# A nanobody against the TraI relaxase

The target was the conjugative transfer protein TraI, a relaxase from Gammaproteobacteria.

Target sequence: MQRQQMVNFVKDLPILLTDGDYPDVDHSADGIRVTIQTLRQVANAHGIPAGQLLRGISASDECQFDEGETVLFTAHAKR

Starting nanobody, numbered sequentially along the chain: QVQLVETGGGLVQAGGSLRLSCAASGNISSFAALGWYRQAPGKQRELVAAIFSSGSTLYADSVQGRFTISRDNAKNAVYLQMNSLTPEDTAVYFCNAVEQLGPGTYEYYHYWGQGTQVTVSS

This is the structural model for those sequences.
């Protein structure tokens, strides 16, 4: 996947994660939190190597790794 | 309130093509995403294709290169061109539109059509 395509995919992930199909997505005032296991499932469903997705997440201003092997997509794209 | 109506489903031979259409009652240019999902009996609903407000598209790995999502803002419609169909594509196909409920939040409302049956015979 091209770099710009990965940037776009990471920005659009919250839309995919909130379609109601992912029971481990946690919604709060801080944003949405999802396990890395679910992110690997989403990457696989779209033919994206999980390592590439995790590097895209690491580089993104819109999300961060968090405790419990999760990723937080922060409400308000950047604080 | 947005209504979505799918058309274009039906019975087709393996290797054939279908074009699904979804007419929306609301202005589709205002949605964060438009998409097609499908659900086969006894299986979970899965995303087939999406087009985002940025213009980016995303496909399920199983349909990549065979299916194409597009939209026509003037006709207020979204389409799914399905080529090289196989029996594994048999499902009810749902049009989906996603509204972002507030800027800077990840609160989305998903609108769904009633679905159109696609059946691919061998």

All structures and binding effects here are model predictions, not experimental findings.

## The loops around target I15 and T18

The first variant combined A33→Y, G104→F and Y108→Q. Binder A33 had touched target I15, G104 had made a backbone hydrogen bond with H76, and Y108 had rested against P14, I15 and T18. Our model estimated that the mutations sharply diminished binding. No reliable complex emerged; crowding by two new rings or loss of the tyrosine's packing could have been responsible.

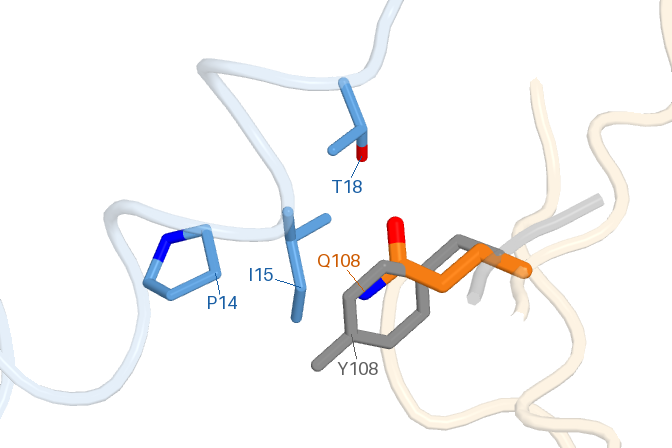
Y108→Q overlaid on the earlier pose near P14, I15 and T18, with the old side chain gray, the new one orange and target residues blue. Each close-up shows one of several predicted models, with close polar atoms joined by dashes; the text counts only contacts that most of the models share.

Next came L58→I, Y108→R and H110→N. Binder L58 had contacted target F9, L16 and H46, while H110 had hydrogen-bonded to the T18 backbone and touched D19. Following these mutations, the binder was predicted to bind far less tightly. Its placement was uncertain, but arginine plausibly suited Y108's largely nonpolar patch poorly.

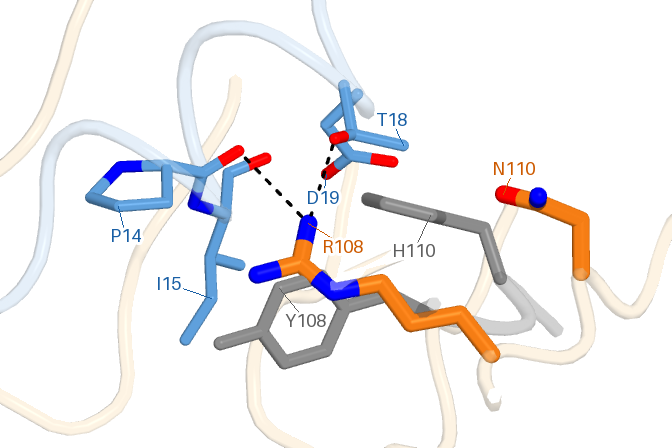
Y108→R and H110→N beside target P14, I15, T18 and D19.

F31→M, S56→G and H110→R changed a residue without steady contact, a serine hydrogen-bonded to target N8, and the histidine beside T18. This variant was a keeper, predicted to bind better, and became the best design so far. R110 formed a salt bridge with target D19 and hydrogen bonds to T18 and the I15 backbone. Its reach and charge may have outweighed the loss of the S56 bond and of binder R45's links to D19 and D21, though no mutation was tested alone.

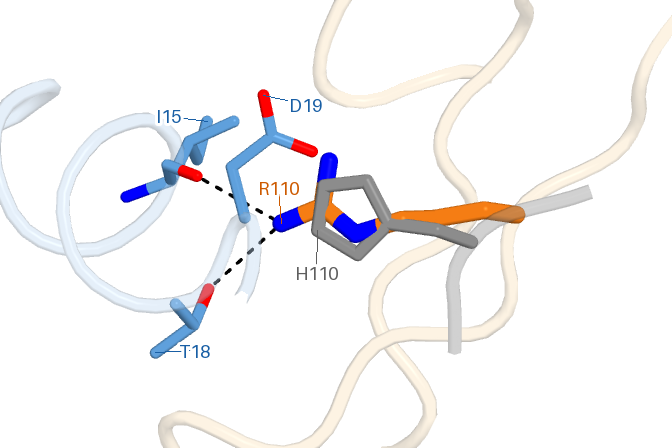
H110→R with target I15, T18 and D19.

## CDR1 and the pocket around target F73

A33→Q, S54→T and Y106→L were tried together. Besides A33's contact with target I15, binder S54 had touched N8 and hydrogen-bonded to D12. Y106 had sat among P14, G31, I32, F73, T74 and A75, bonding to the T74 backbone. The set seemed, in the model, to diminish affinity greatly. No dependable pose remained, and polar glutamine beside I15 was one possible cause.

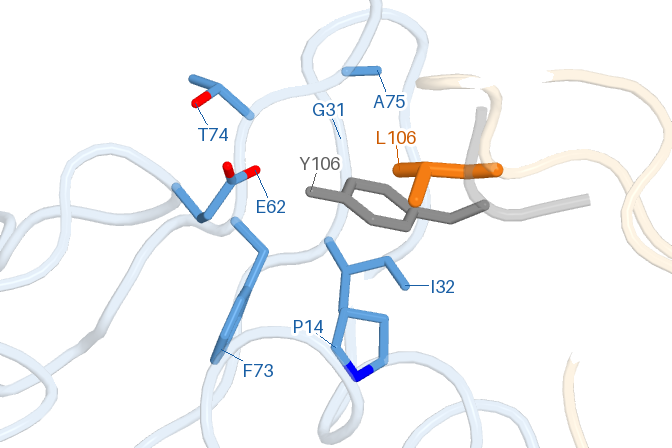
Y106→L overlaid on the earlier pose among target P14, I32, F73, T74 and A75.

Y106→L was then paired with A32→D and A33→M, replacing the same tyrosine and two alanines that had respectively grazed and touched target I15. The binder's predicted hold was stronger, and all three mutations were carried forward. M33 lay against I15, and L106 kept most of the pocket contacts without the hydrogen bond. Binder R45 regained D19 and D21 and L47 reached H46, while S54 lost its contacts and L58 left L16. Methionine may have covered I15 better, and leucine at 106 was evidently tolerable in this setting.

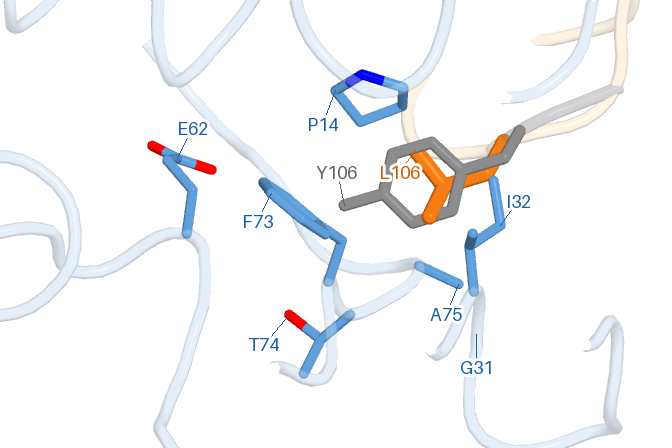
Y106→L among target P14, I32, F73, T74 and A75.

## CDR2 and CDR3 along the target helices

L58→F and Y108→D replaced the binder's contacts with target F9 and H46, and with I15, respectively. Our model estimated a steep fall in binding and could not settle on a pose. A carboxylate against nonpolar I15 was a likely liability.

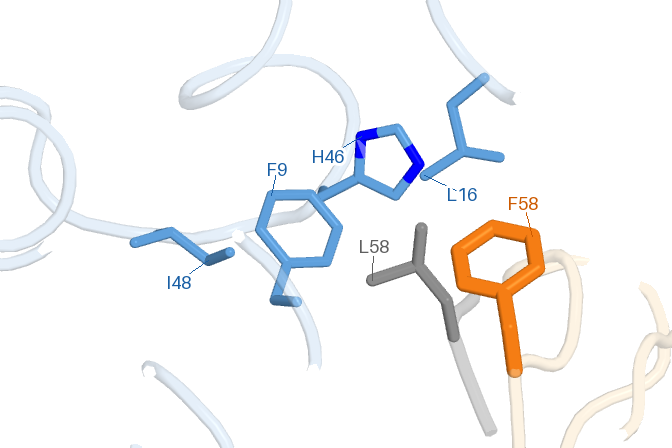
L58→F near target F9, L16, H46 and I48.

Another variant carried V98→S, T105→I and Y108→Q. Binder V98 and Y108 had both leaned on target I15, and T105 had brushed A75. Afterward, the binder was expected to bind much less tightly. Its position was unresolved, perhaps because two of I15's hydrophobic partners had turned polar.

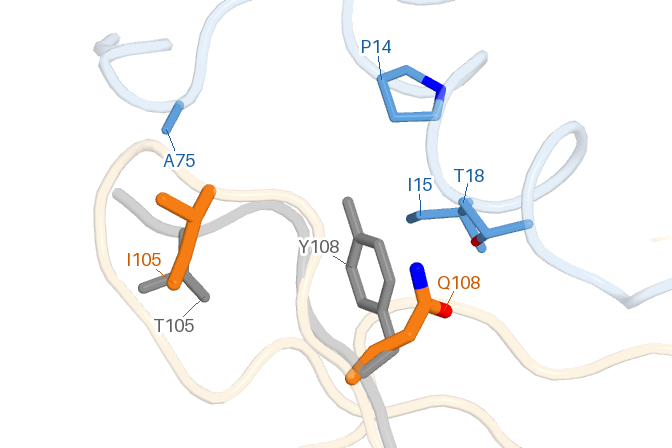
Y108→Q and T105→I overlaid on the earlier pose near target P14, I15, T18 and A75.

G104→V and R110→N altered a glycine skimming target A75, H76 and A77, and the arginine engaging I15, T18 and D19. This variant was dropped, with far worse predicted binding. V104 met A75, and binder P103 and T105 gained backbone bonds to K78 and H76. However, N110 only grazed T18, and R45 lost its bond to D19. Short, neutral asparagine probably could not replace arginine's network.

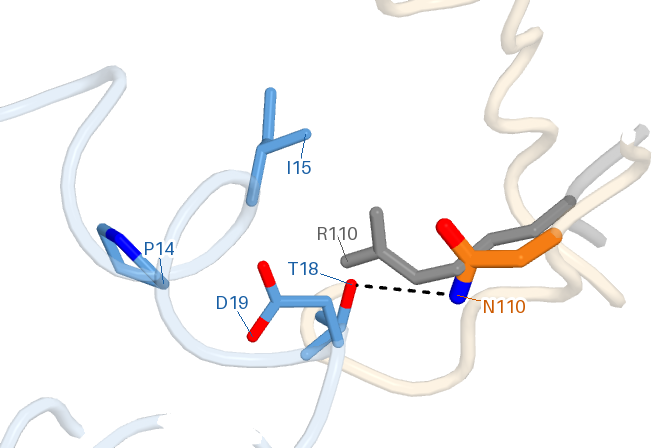
R110→N beside target I15, T18 and D19.

F52→L, S54→T and L58→F all fell in CDR2, where F52 had covered target D12 and L16, S54 had lightly touched N8 and D12, and L58 had met F9 and H46. They seemed to diminish modelled affinity severely. The binder shifted: L52 met F9 and D12, T54 met N8 and F9, and F58 moved to L16. Binder R45 lost D19 and D21, and binder D32 approached the like-charged target D12. Exchanging large and small side chains apparently disturbed the fit.

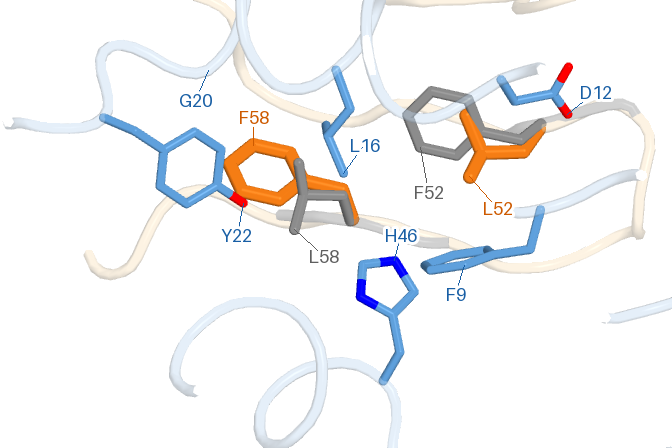
L58→F and F52→L near target F9, D12, L16 and H46, with the old binder laid onto the new pose.

F52→Y, S54→T and Y108→V changed the residues facing target D12 and L16, N8 and D12, and I15, respectively. The computed hold was much weaker, with no trustworthy complex. The added hydroxyl may have fitted badly, or valine may have been too short.

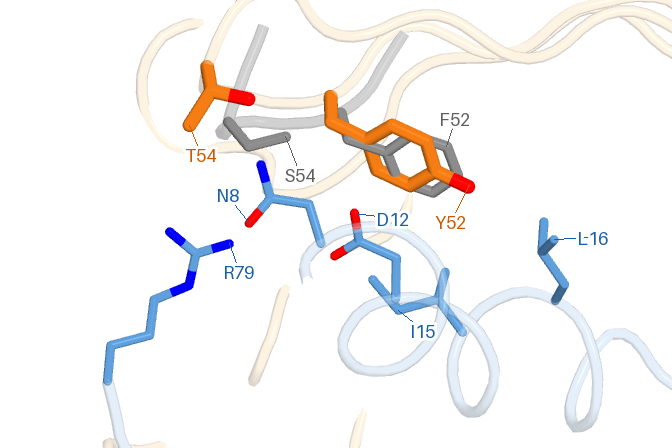
F52→Y and S54→T overlaid on the earlier pose near target N8, D12, I15 and L16.

## CDR1 and the margins of the interface

D32→A and M33→A restored the original alanines beside target I15, together with T57→L at a position without steady contact. Our model estimated that this greatly diminished binding. A33 still touched I15, binder S54 regained its bond to D12, and L58 regained L16, so the contacts did not explain the loss.

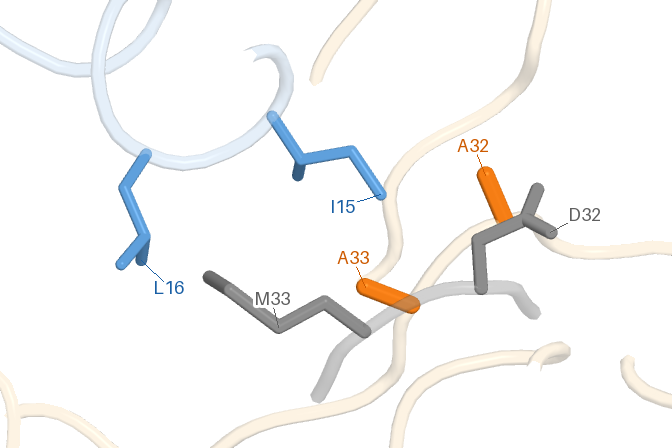
M33→A and D32→A near target I15 and L16.

T57→L and E107→L changed two binder residues that had no steady target partner. With these, the binder was predicted to bind far less tightly. Neither leucine engaged the target, and L58 gained L16. Again the contacts offered no explanation, although both variants shared T57→L.

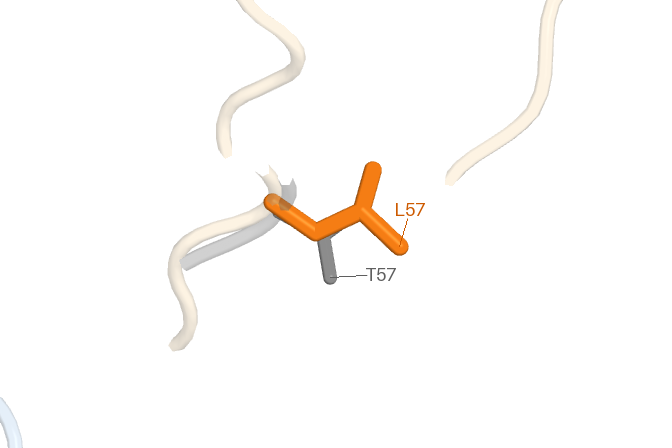
T57→L, with no target residue close enough to draw.

## Contacts near target H46 and H76

L58→M, Y59→T and G104→S followed. Binder L58 had touched target F9 and H46, Y59's backbone had bonded to H46, and G104 had lain lightly along A75 to A77. The variant was discarded, as predicted binding was far worse. It could not be placed reliably; the changes may have unsettled the backbone at either site.

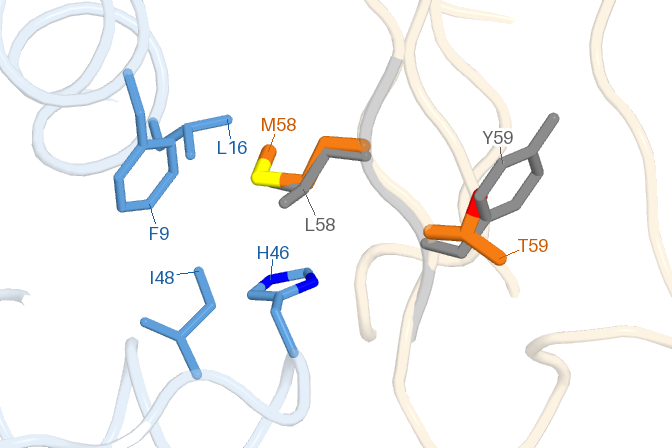
L58→M and Y59→T overlaid on the earlier pose near target F9, L16, H46 and I48.

S54→D, G104→T and Y108→F replaced the serine near target N8 and D12, the glycine near H76, and the tyrosine against I15. Modelled affinity seemed to drop sharply, and the pose was indeterminate. D54 may have repelled D12, or threonine may have restricted the loop, so the removal of Y108's hydroxyl could not be judged separately.

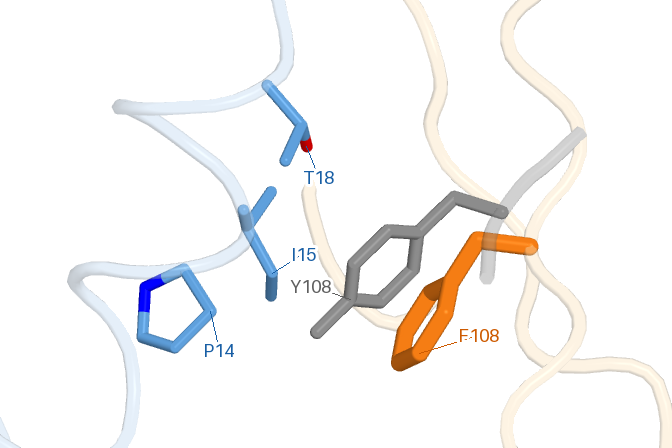
Y108→F overlaid on the earlier pose near target P14, I15 and T18.

## Binder positions 106 and 110 and their surroundings

G102→R changed a residue without steady contact, while L106→Y restored tyrosine where leucine had met target P14, I32, F73, T74 and A75. The binder's computed hold was stronger, making this the best design so far. Y106 gave up A75 but reached G31 and bonded to the T74 backbone, and binder L47 gained L16. Tyrosine's combination of ring and hydroxyl probably helped, though R102, still without a steady partner, could have contributed indirectly.

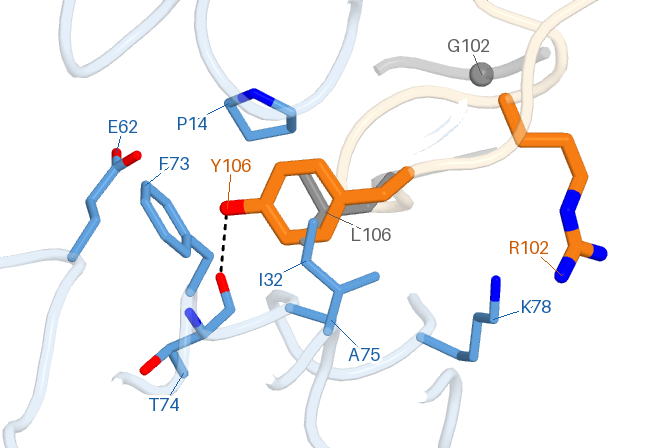
L106→Y and G102→R near target P14, I32, F73, T74 and K78.

F52→L, L58→A and R110→Y altered the binder's contacts with target D12, I15 and L16, with F9 and H46, and with I15, T18 and D19, respectively. Our model estimated a large loss of binding and gave no credible arrangement. Less hydrophobic bulk and no positive charge at 110 were plausible causes.

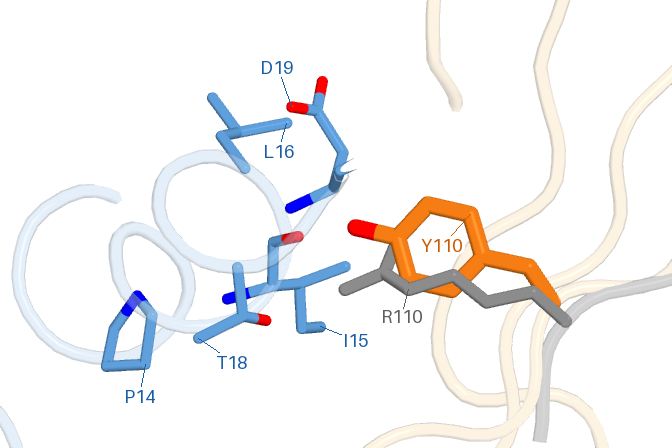
R110→Y overlaid on the earlier pose near target I15, T18 and D19.

F52→G, Y106→A and R110→E replaced the ring over target L16, the ring beside F73, and the arginine at D19. The resulting binder was expected to bind much less tightly. Its pose was undefined, likely because two packing groups were gone and glutamate would face an acidic residue.

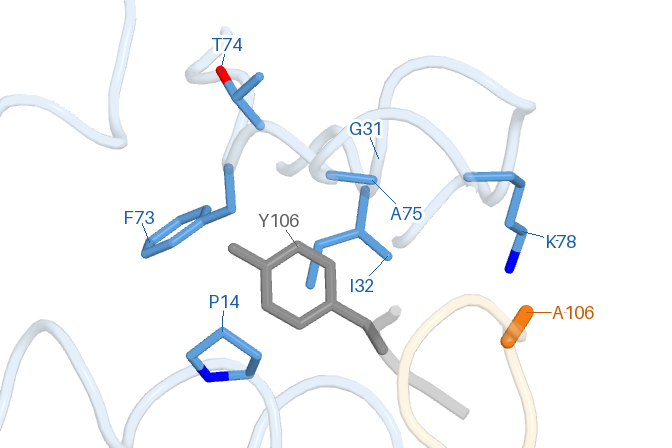
Y106→A overlaid on the earlier pose among target P14, G31, I32, F73 and T74.

S54→N and Y106→R changed the serine skirting target N8 and D12 and the tyrosine in the F73 pocket. This variant was dropped for far worse predicted binding. No convincing complex formed, and burying a charge among P14, I32 and F73 was a likely obstacle.

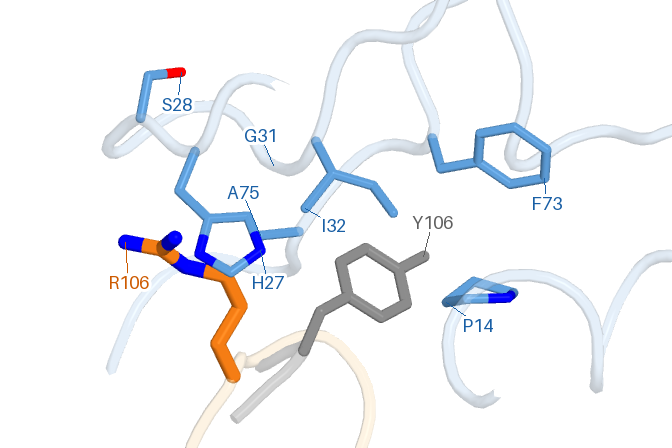
Y106→R overlaid on the earlier pose near target P14, I32 and F73.

## The whole interface

The best design overall carried F31→M, A32→D, A33→M, S56→G, G102→R and H110→R. It was predicted to bind far better than the starting nanobody, with a confidently modelled interface.

Final sequence: QVQLVETGGGLVQAGGSLRLSCAASGNISSMDMLGWYRQAPGKQRELVAAIFSSGGTLYADSVQGRFTISRDNAKNAVYLQMNSLTPEDTAVYFCNAVEQLRPGTYEYYRYWGQGTQVTVSS

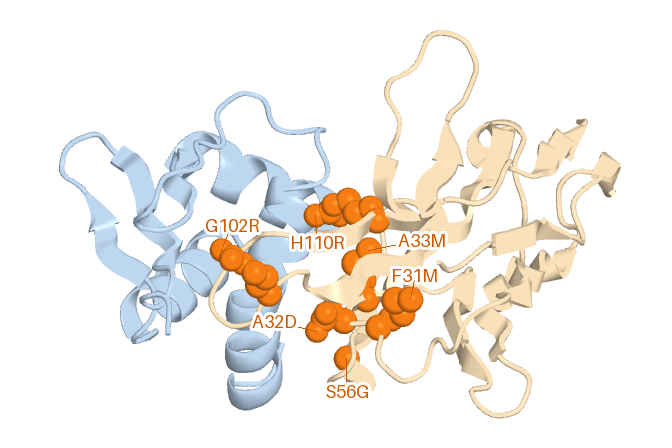
The final complex, with the target pale blue, the binder pale orange and side chains differing from the start as orange spheres.

Because mutations always came in groups, the preferences at individual positions remain inferences. The predictions favored hydrophobic cover for the target's P14, I15 and L16, supplied by binder M33, L47, F52, V98 and Y108, with L58 against F9 and H46. The pocket around target I32 and F73 suited a sizeable, largely nonpolar residue at binder 106: leucine was tolerated, and tyrosine added a hydrogen bond.

At the target's polar T18, D19 and D21, the predictions favored long, positive side chains, binder R110 and R45, supported by Y37's hydrogen bond to D19. Backbone bonds from binder Y59, D61 and G104 to target H46, A45 and H76 completed the interface.

The predictions argued against polar or charged replacements facing I15, alanine or arginine at binder 106, and giving up R110. Every variant that replaced F52, S54, T57, L58, G104 or Y108 fared much worse in the model, even when the substitution was conservative, so the predictions favored leaving those binder residues in place.